# A nanobody against a Thermomonosporaceae DUF4440 protein

The starting nanobody sits with CDR3 across helices and strands of its target, a DUF4440 domain-containing protein from Thermomonosporaceae. CDR2 reaches a helix and the C-terminal tail.

Target: MNPDSFDIYRLLPFSRDDFAAAADLAQRFTAAYGTYRFDEDPKVYVDRLGGMVTEELRAELARGASAPGLLDERRQEQVVAAGTATLDRIRDVENNSVIFLVTGQQRVTRSGEEAQERRQYAVTVSRDGGSWRVYAFEPADVGQAGDTG

Starting binder: QVQLVESGGGLVQTGDSLRLSCAASGRDFEDFIMGWFRQAPGKERELVAAIIMSIGRTYYADFAKGRFTISRDNAKNMLYLRMSSLKPEDTAVYYCAAVYPGFFFGRAEDYKYWGQGTQVTVSS

Predicted structure:
Amino acid sequence: MNPDSFDIYRLLPFSRDDFAAAADLAQRFTAAYGTYRFDEDPKVYVDRLGGMVTEELRAELARGASAPGLLDERRQEQVVAAGTATLDRIRDVENNSVIFLVTGQQRVTRSGEEAQERRQYAVTVSRDGGSWRVYAFEPADVGQAGDTG
Amino acid sequence: QVQLVESGGGLVQTGDSLRLSCAASGRDFEDFIMGWFRQAPGKERELVAAIIMSIGRTYYADFAKGRFTISRDNAKNMLYLRMSSLKPEDTAVYYCAAVYPGFFFGRAEDYKYWGQGTQVTVSS
């Protein structure tokens, strides 16, 4: 094989542009997931994520974001969070999905005190109707082996 | 106001099974991510398993996969951890923990509400 003529994307289920779009989505979702304010309507937060995710994941996010106890805690502490994301690597490529490892970083102010934190996530994006959607999002050091679901 | 009480710990032999229970009280129990953590002597608390209570999606640390099962009963406000094929290295205090969904849930510092723990000792 001539290295100058080798095109890895011809051996994969997705084009270069497909991978670029999927990677961009994984990063944008991770950053957006970690970005919220105590004084923001949870519907606005969910709508910001909604175009990036599958309907099933949207329903999960909506339920979690609307939890009254969460909203009360964030209001009491005046929480403002700003998320960023860095693409680390691809973990897996399947016929209709890609799993990215993404480092999410969040700068959070709680009761006037700022902290920074980072975690690596596994972000699964899947092809749906010619476009990518985030299908699953979980910490990279744990995995799903569920009793249900 | 959330209260968590663990039970079911004890002394068992290598290879045995054991089921831990966590009784939860308070409102919005099904809105939590709940987890089991363990702390061996001289070590930090580490995640064993977590579950999104509303939908039942589960997550496991590598050492727990294939041996431990987290489950819940929302009608009874109960969380369970079934541990099988127990080894001496599973000896630890096991804690039940809860937090509302957020950016992080994989480490002990991500959780707000804690039980007092139950001891599991696995002898050779």

Numbering is sequential along each chain, without an antibody scheme. Every structure and binding verdict here is computed, not measured. Each mutant is made from and compared with the template, the best design so far.

## CDR3 around target Arg119

Arg107Tyr replaces a binder arginine that lies against target Arg119 despite their like charges. This mutant is thought to be less able to bind. Tyrosine keeps that contact and hydrogen-bonds to the target's Gln120 backbone, but binder Glu109 loses its salt bridge to Arg119, which may outweigh the gain.

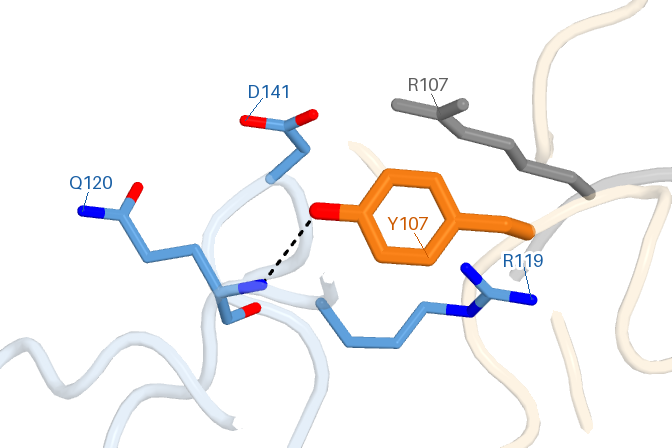
Arg107Tyr beside target Arg119, Gln120 and Asp141, with the old side chain gray, the new one orange and target residues blue. Throughout, dashed lines are the polar contacts of just the one model drawn; some don't hold up in repeat predictions, and the text doesn't count them.

Phe104Val shrinks a side chain resting on target Glu117, Arg118, Arg119 and Tyr121. The predicted call is better, and it becomes the template. Valine only grazes the target, but binder Phe103 now reaches target Leu57 and Glu60 and bonds through its backbone to Tyr33. Removing bulk probably lets this neighbor settle against the helices.

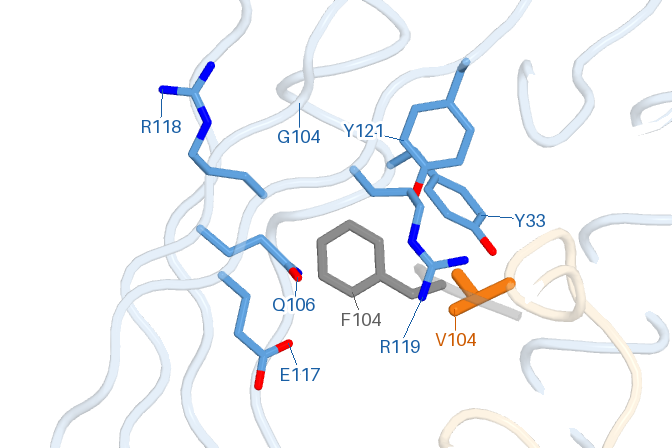
Phe104Val with target Tyr33, Glu117, Arg118, Arg119 and Tyr121.

Arg107Ser shortens the side chain lying along target Arg119. The binder likely ranks far below the template. No reliable pose emerges, hinting that arginine's contact is worth more than any relief from repulsion.

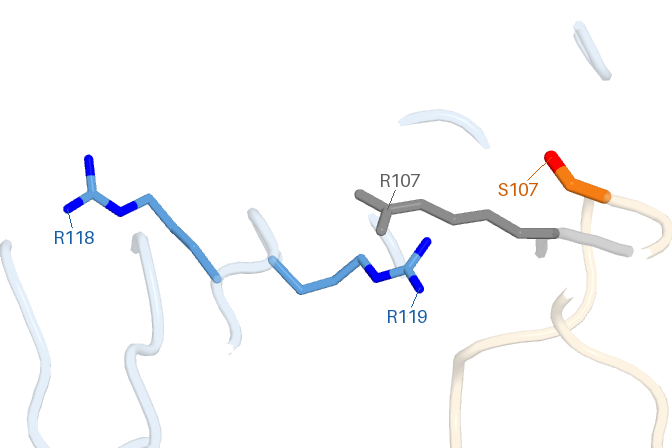
Arg107Ser near target Arg118 and Arg119.

## CDR2 and the CDR3 tip

Ile51Tyr enlarges a CDR2 residue that just brushes target Thr148. The mutant is expected to bind much less well. Tyrosine finds no lasting contact, and binder Gly56 and Thr58 lose hydrogen bonds to the tail, perhaps because the ring distorts CDR2.

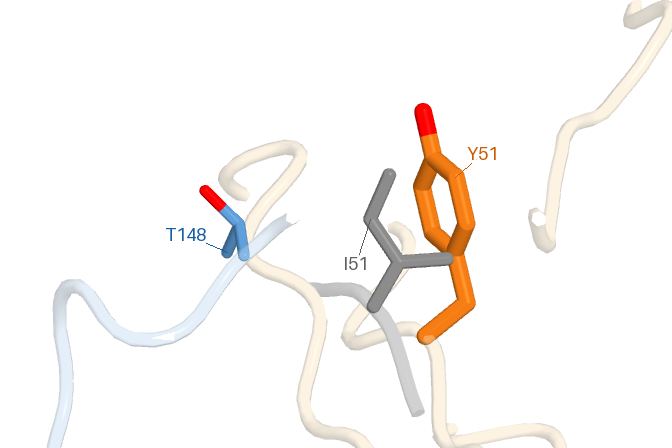
Ile51Tyr near target Thr148.

Phe103Lys swaps out the ring nestled among target Tyr33, Leu57, Glu60, Leu61 and Phe137. Here the prediction is far worse. The model cannot place the binder with confidence, plausibly because a charge suits this largely hydrophobic pocket poorly.

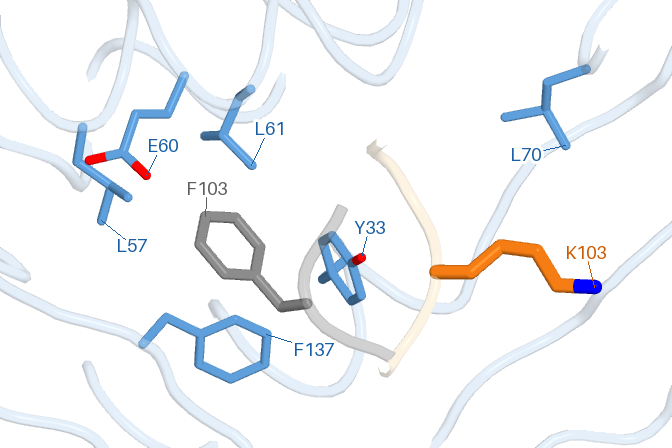
Phe103Lys laid onto the template's pose, among target Tyr33, Leu57, Glu60, Leu61 and Phe137.

Arg57Lys and Tyr59Leu come together. The arginine salt-bridges target Glu60 and touches Gln144, while the tyrosine covers target Glu138 and Val142 through Gln144. The pair likely ranks far below the template. Lysine pairs with Glu138 instead, leucine keeps only Val142, and backbone bonds to the tail disappear. Either change could be responsible.

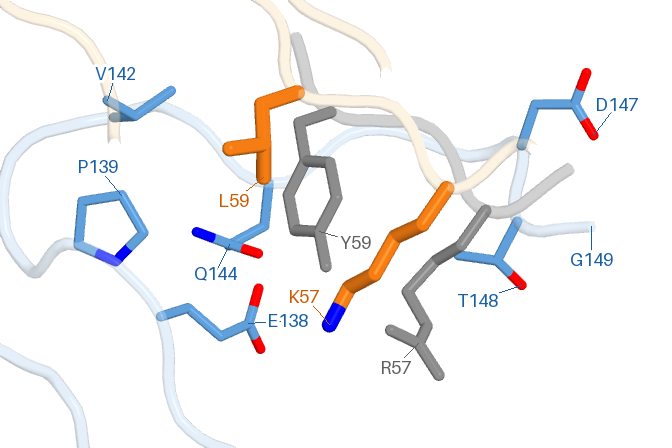
Arg57Lys and Tyr59Leu with target Glu138, Val142 and Gln144.

Tyr59Gly alone removes that ring from target Glu138 and Val142 through Gln144. This is thought to weaken binding greatly. No dependable pose is found, suggesting that the tail needs a broad side chain to rest on.

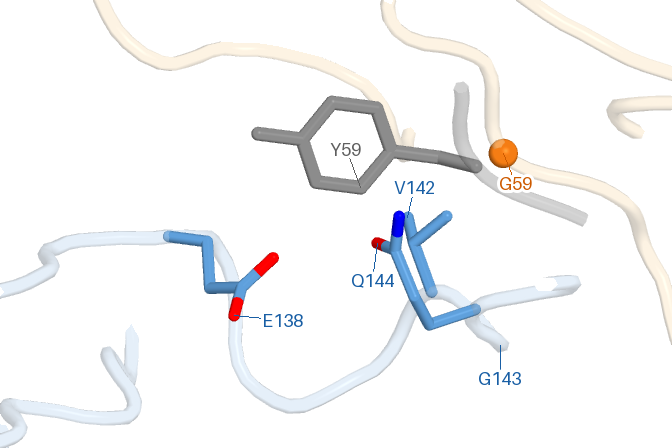
Tyr59Gly with target Glu138, Val142, Gly143 and Gln144.

## The surface from target Arg119 to Val142

Gly106Ser adds a side chain where the binder skims target Arg119, Pro139 and Val142. The computed call is better, so serine joins the template. It sits against Pro139 and hydrogen-bonds to target Arg119 and Asp141. A small hydroxyl seems well suited between opposite charges, even though CDR2 gives up some bonds to the tail.

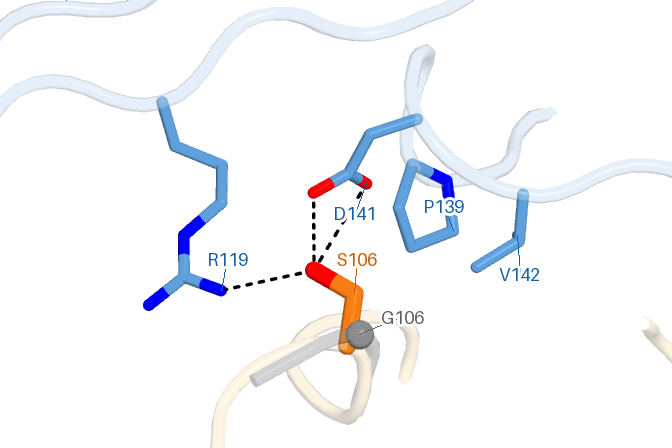
Gly106Ser with target Arg119, Pro139, Asp141 and Val142.

Val104Pro alters the residue lightly touching target Tyr33, Arg119 and Tyr121. The mutant likely falls far below the template. Proline meets Arg119, but binder Phe103 loses target Tyr33 and Leu57. Its constrained backbone probably pulls that neighbor out of place.

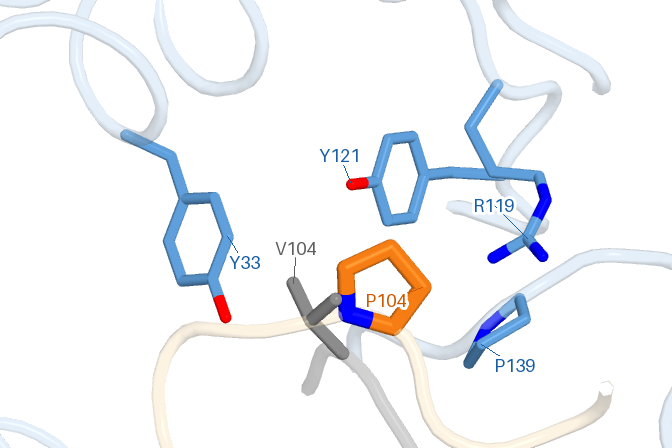
Val104Pro with target Tyr33, Arg119, Tyr121 and Pro139.

Phe105Tyr adds a hydroxyl to the ring lying on target Pro139 and Val142. The binder is expected to be less able to bind. Both contacts persist, while binder Arg57 and Tyr59 lose target Gln144. The hydroxyl may disturb the tail, though the contacts give no clear explanation.

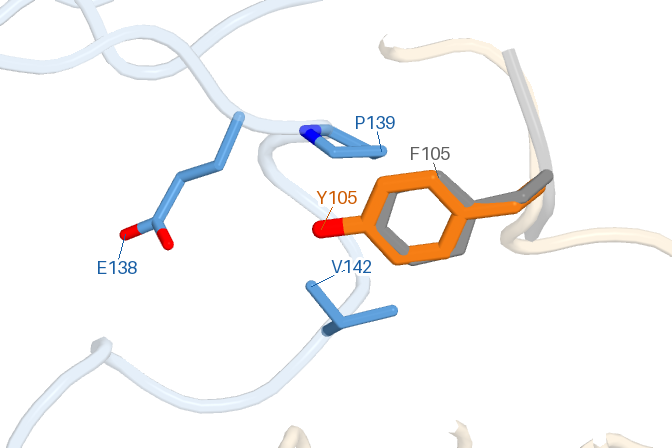
Phe105Tyr with target Glu138, Pro139 and Val142.

Asp110Ser removes the binder carboxylate that salt-bridges target Arg119. The modelled verdict is far worse. No convincing pose remains, so this charge pair probably helps hold CDR3 in place.

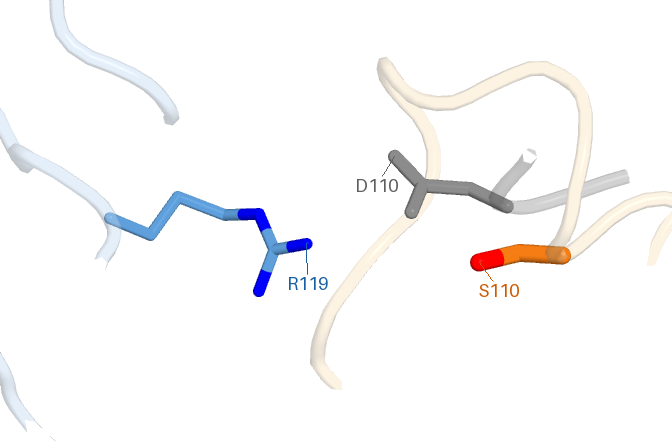
Asp110Ser near target Arg119.

Phe105Trp puts a larger ring in place of the one on target Pro139 and Val142. It likely ranks below the template. Tryptophan keeps only Pro139, and binder Phe103 loses target Leu57, Glu60 and its bond to Tyr33. The extra bulk seems to shift the loop.

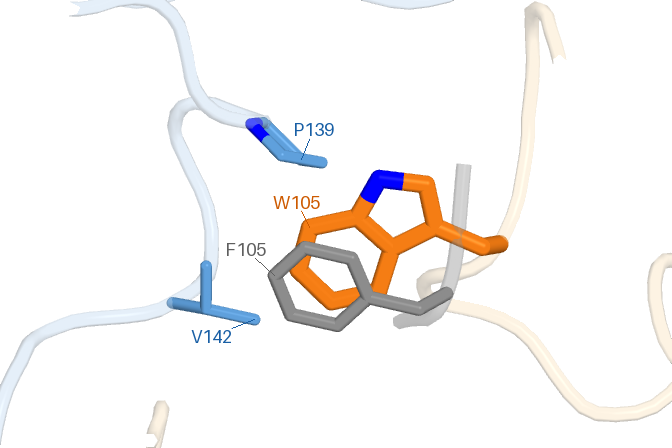
Phe105Trp with target Pro139 and Val142.

Ser106Glu replaces the serine that touches target Pro139 and bonds to Arg119 and Asp141. It is thought to leave the binder less able to bind. Glutamate retains Pro139 but neither hydrogen bond, and binder Phe105 loses target Val142. A longer, acidic side chain probably fits poorly beside Asp141.

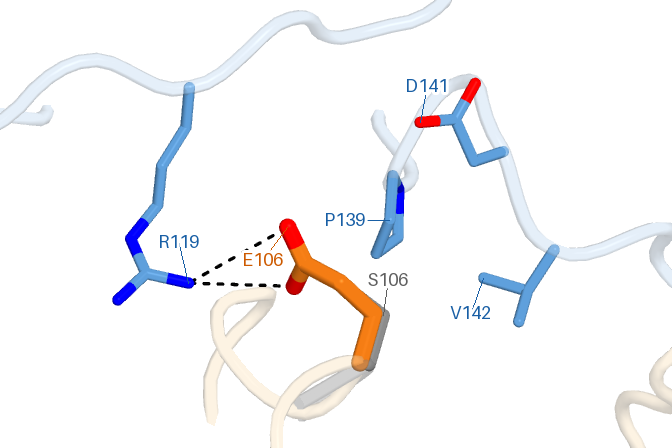
Ser106Glu with target Arg119, Pro139, Asp141 and Val142.

## The CDR2 edge and the CDR3 loop

Thr58Val changes a residue in faint contact with target Gly143 and Gln144. The predicted call is about the same, and the template stays. Valine touches target Ala145 and Thr148 and makes backbone bonds with Ala145 and Gly146. The tail may be too flexible for these additions to pay off.

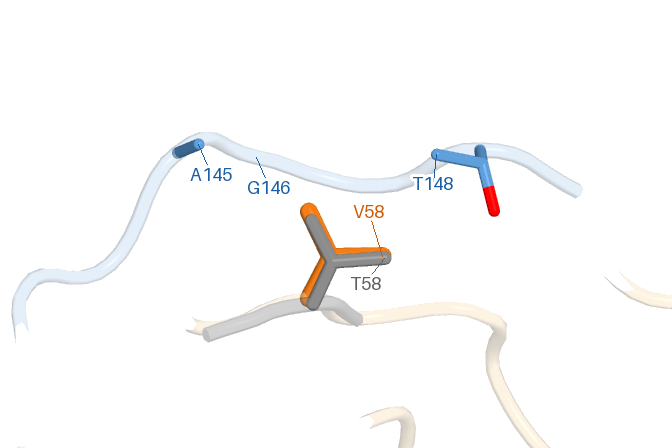
Thr58Val with target Ala145, Gly146 and Thr148.

Val104Thr makes the residue skimming target Tyr33, Arg119 and Tyr121 more polar. It likely ranks alongside the template, which keeps valine. Threonine hydrogen-bonds to Tyr121, but their shared compact shape seems to matter more than polarity.

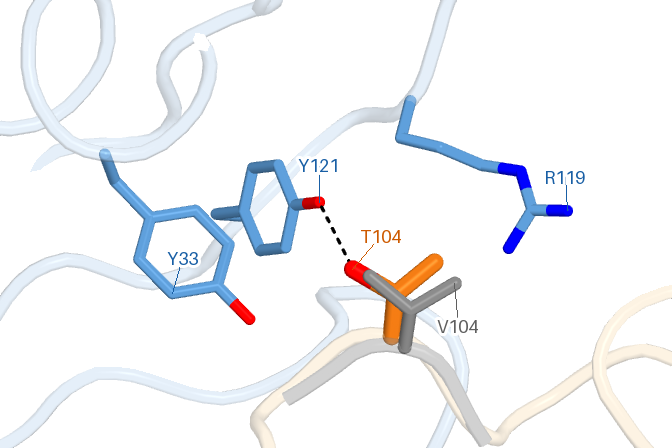
Val104Thr with target Tyr33, Arg119 and Tyr121.

Thr58Ala and Gly102Ile are made together. The threonine grazes target Gly143 and Gln144, and the glycine grazes target Tyr33. This mutant is expected to bind better and becomes the template. Alanine bonds backbone to backbone with target Ala145, isoleucine rests on target Gly64 and Leu70, and binder Arg107 gains a hydrogen bond to the target's Arg118 backbone. Added hydrophobic contact could explain the gain, but neither change is tested alone.

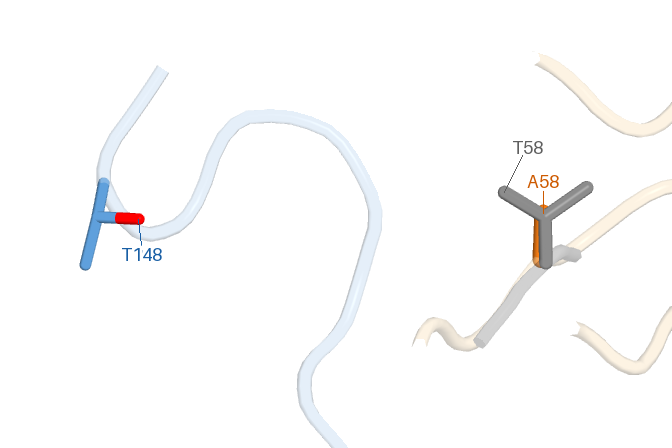
Thr58Ala near target Thr148.

Ser106Asp puts a charge where serine now touches target Pro139 and bonds to Asp141. The prediction is far worse. Aspartate keeps Pro139 and salt-bridges target Arg119, but also sits close to Asp141. Repulsion probably outweighs the new bridge, consistent with glutamate's result.

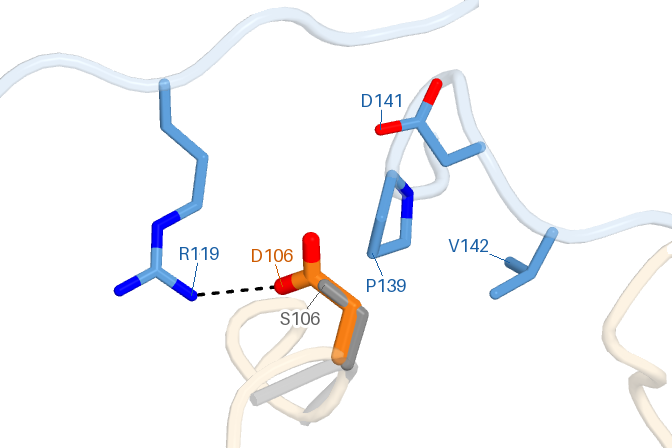
Ser106Asp with target Arg119, Pro139, Asp141 and Val142.

Arg107Val replaces the arginine that lies along target Arg119 and bonds to the Arg118 backbone. The binder likely ranks far below the template. Valine loses that bond and scarcely reaches target Arg119 or Asp141. Length seems important, since tyrosine costs less than either short replacement.

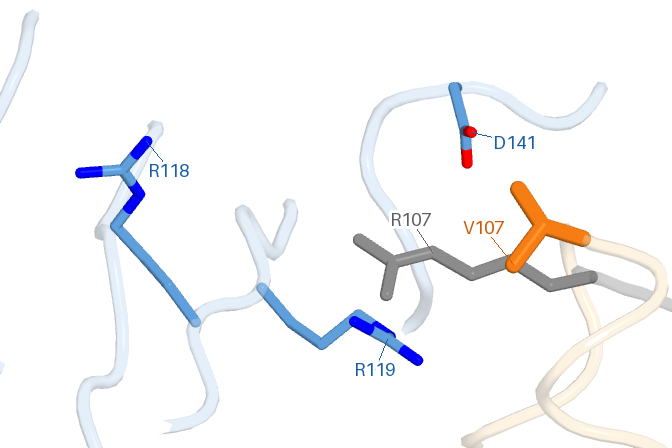
Arg107Val with target Arg118, Arg119 and Asp141.

## The whole interface

The best design carries Thr58Ala, Gly102Ile, Phe104Val and Gly106Ser. It is predicted to bind far better than the start, with a confidently modelled interface.

Final binder: QVQLVESGGGLVQTGDSLRLSCAASGRDFEDFIMGWFRQAPGKERELVAAIIMSIGRAYYADFAKGRFTISRDNAKNMLYLRMSSLKPEDTAVYYCAAVYPIFVFSRAEDYKYWGQGTQVTVSS

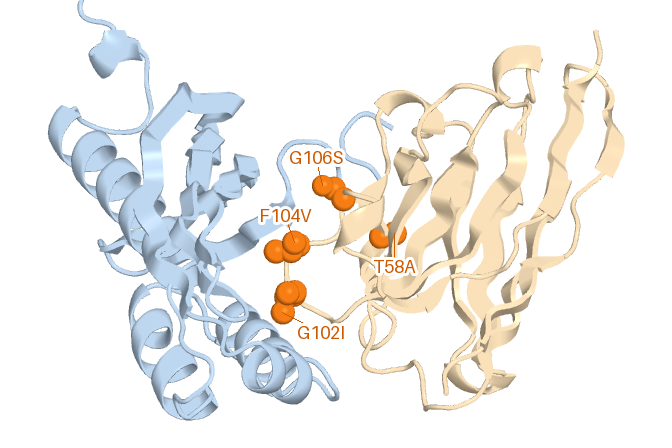
The final complex, target pale blue and binder pale orange, with side chains that differ from the start as orange spheres.

The predictions favor binder Phe103 in the hydrophobic pocket by target Tyr33 and Leu57, followed by a compact valine or threonine at 104. They favor plain phenylalanine at 105 against target Pro139 and Val142, and a small, neutral serine at 106 beside target Asp141. Target Arg119 appears to want the binder's long Arg107 alongside it and acidic Asp110 paired with it.

In CDR2, the models prefer Tyr59's broad ring against the tail and retain Arg57 opposite target Glu60. Position 58 looks tolerant, and Ala58 with hydrophobic Ile102 is supported only as a pair.

On the binder, the predictions argue against tyrosine at 51, glycine at 59, lysine at 103, phenylalanine or proline at 104, larger rings at 105, acids at 106, short side chains at 107 and losing the charge at 110.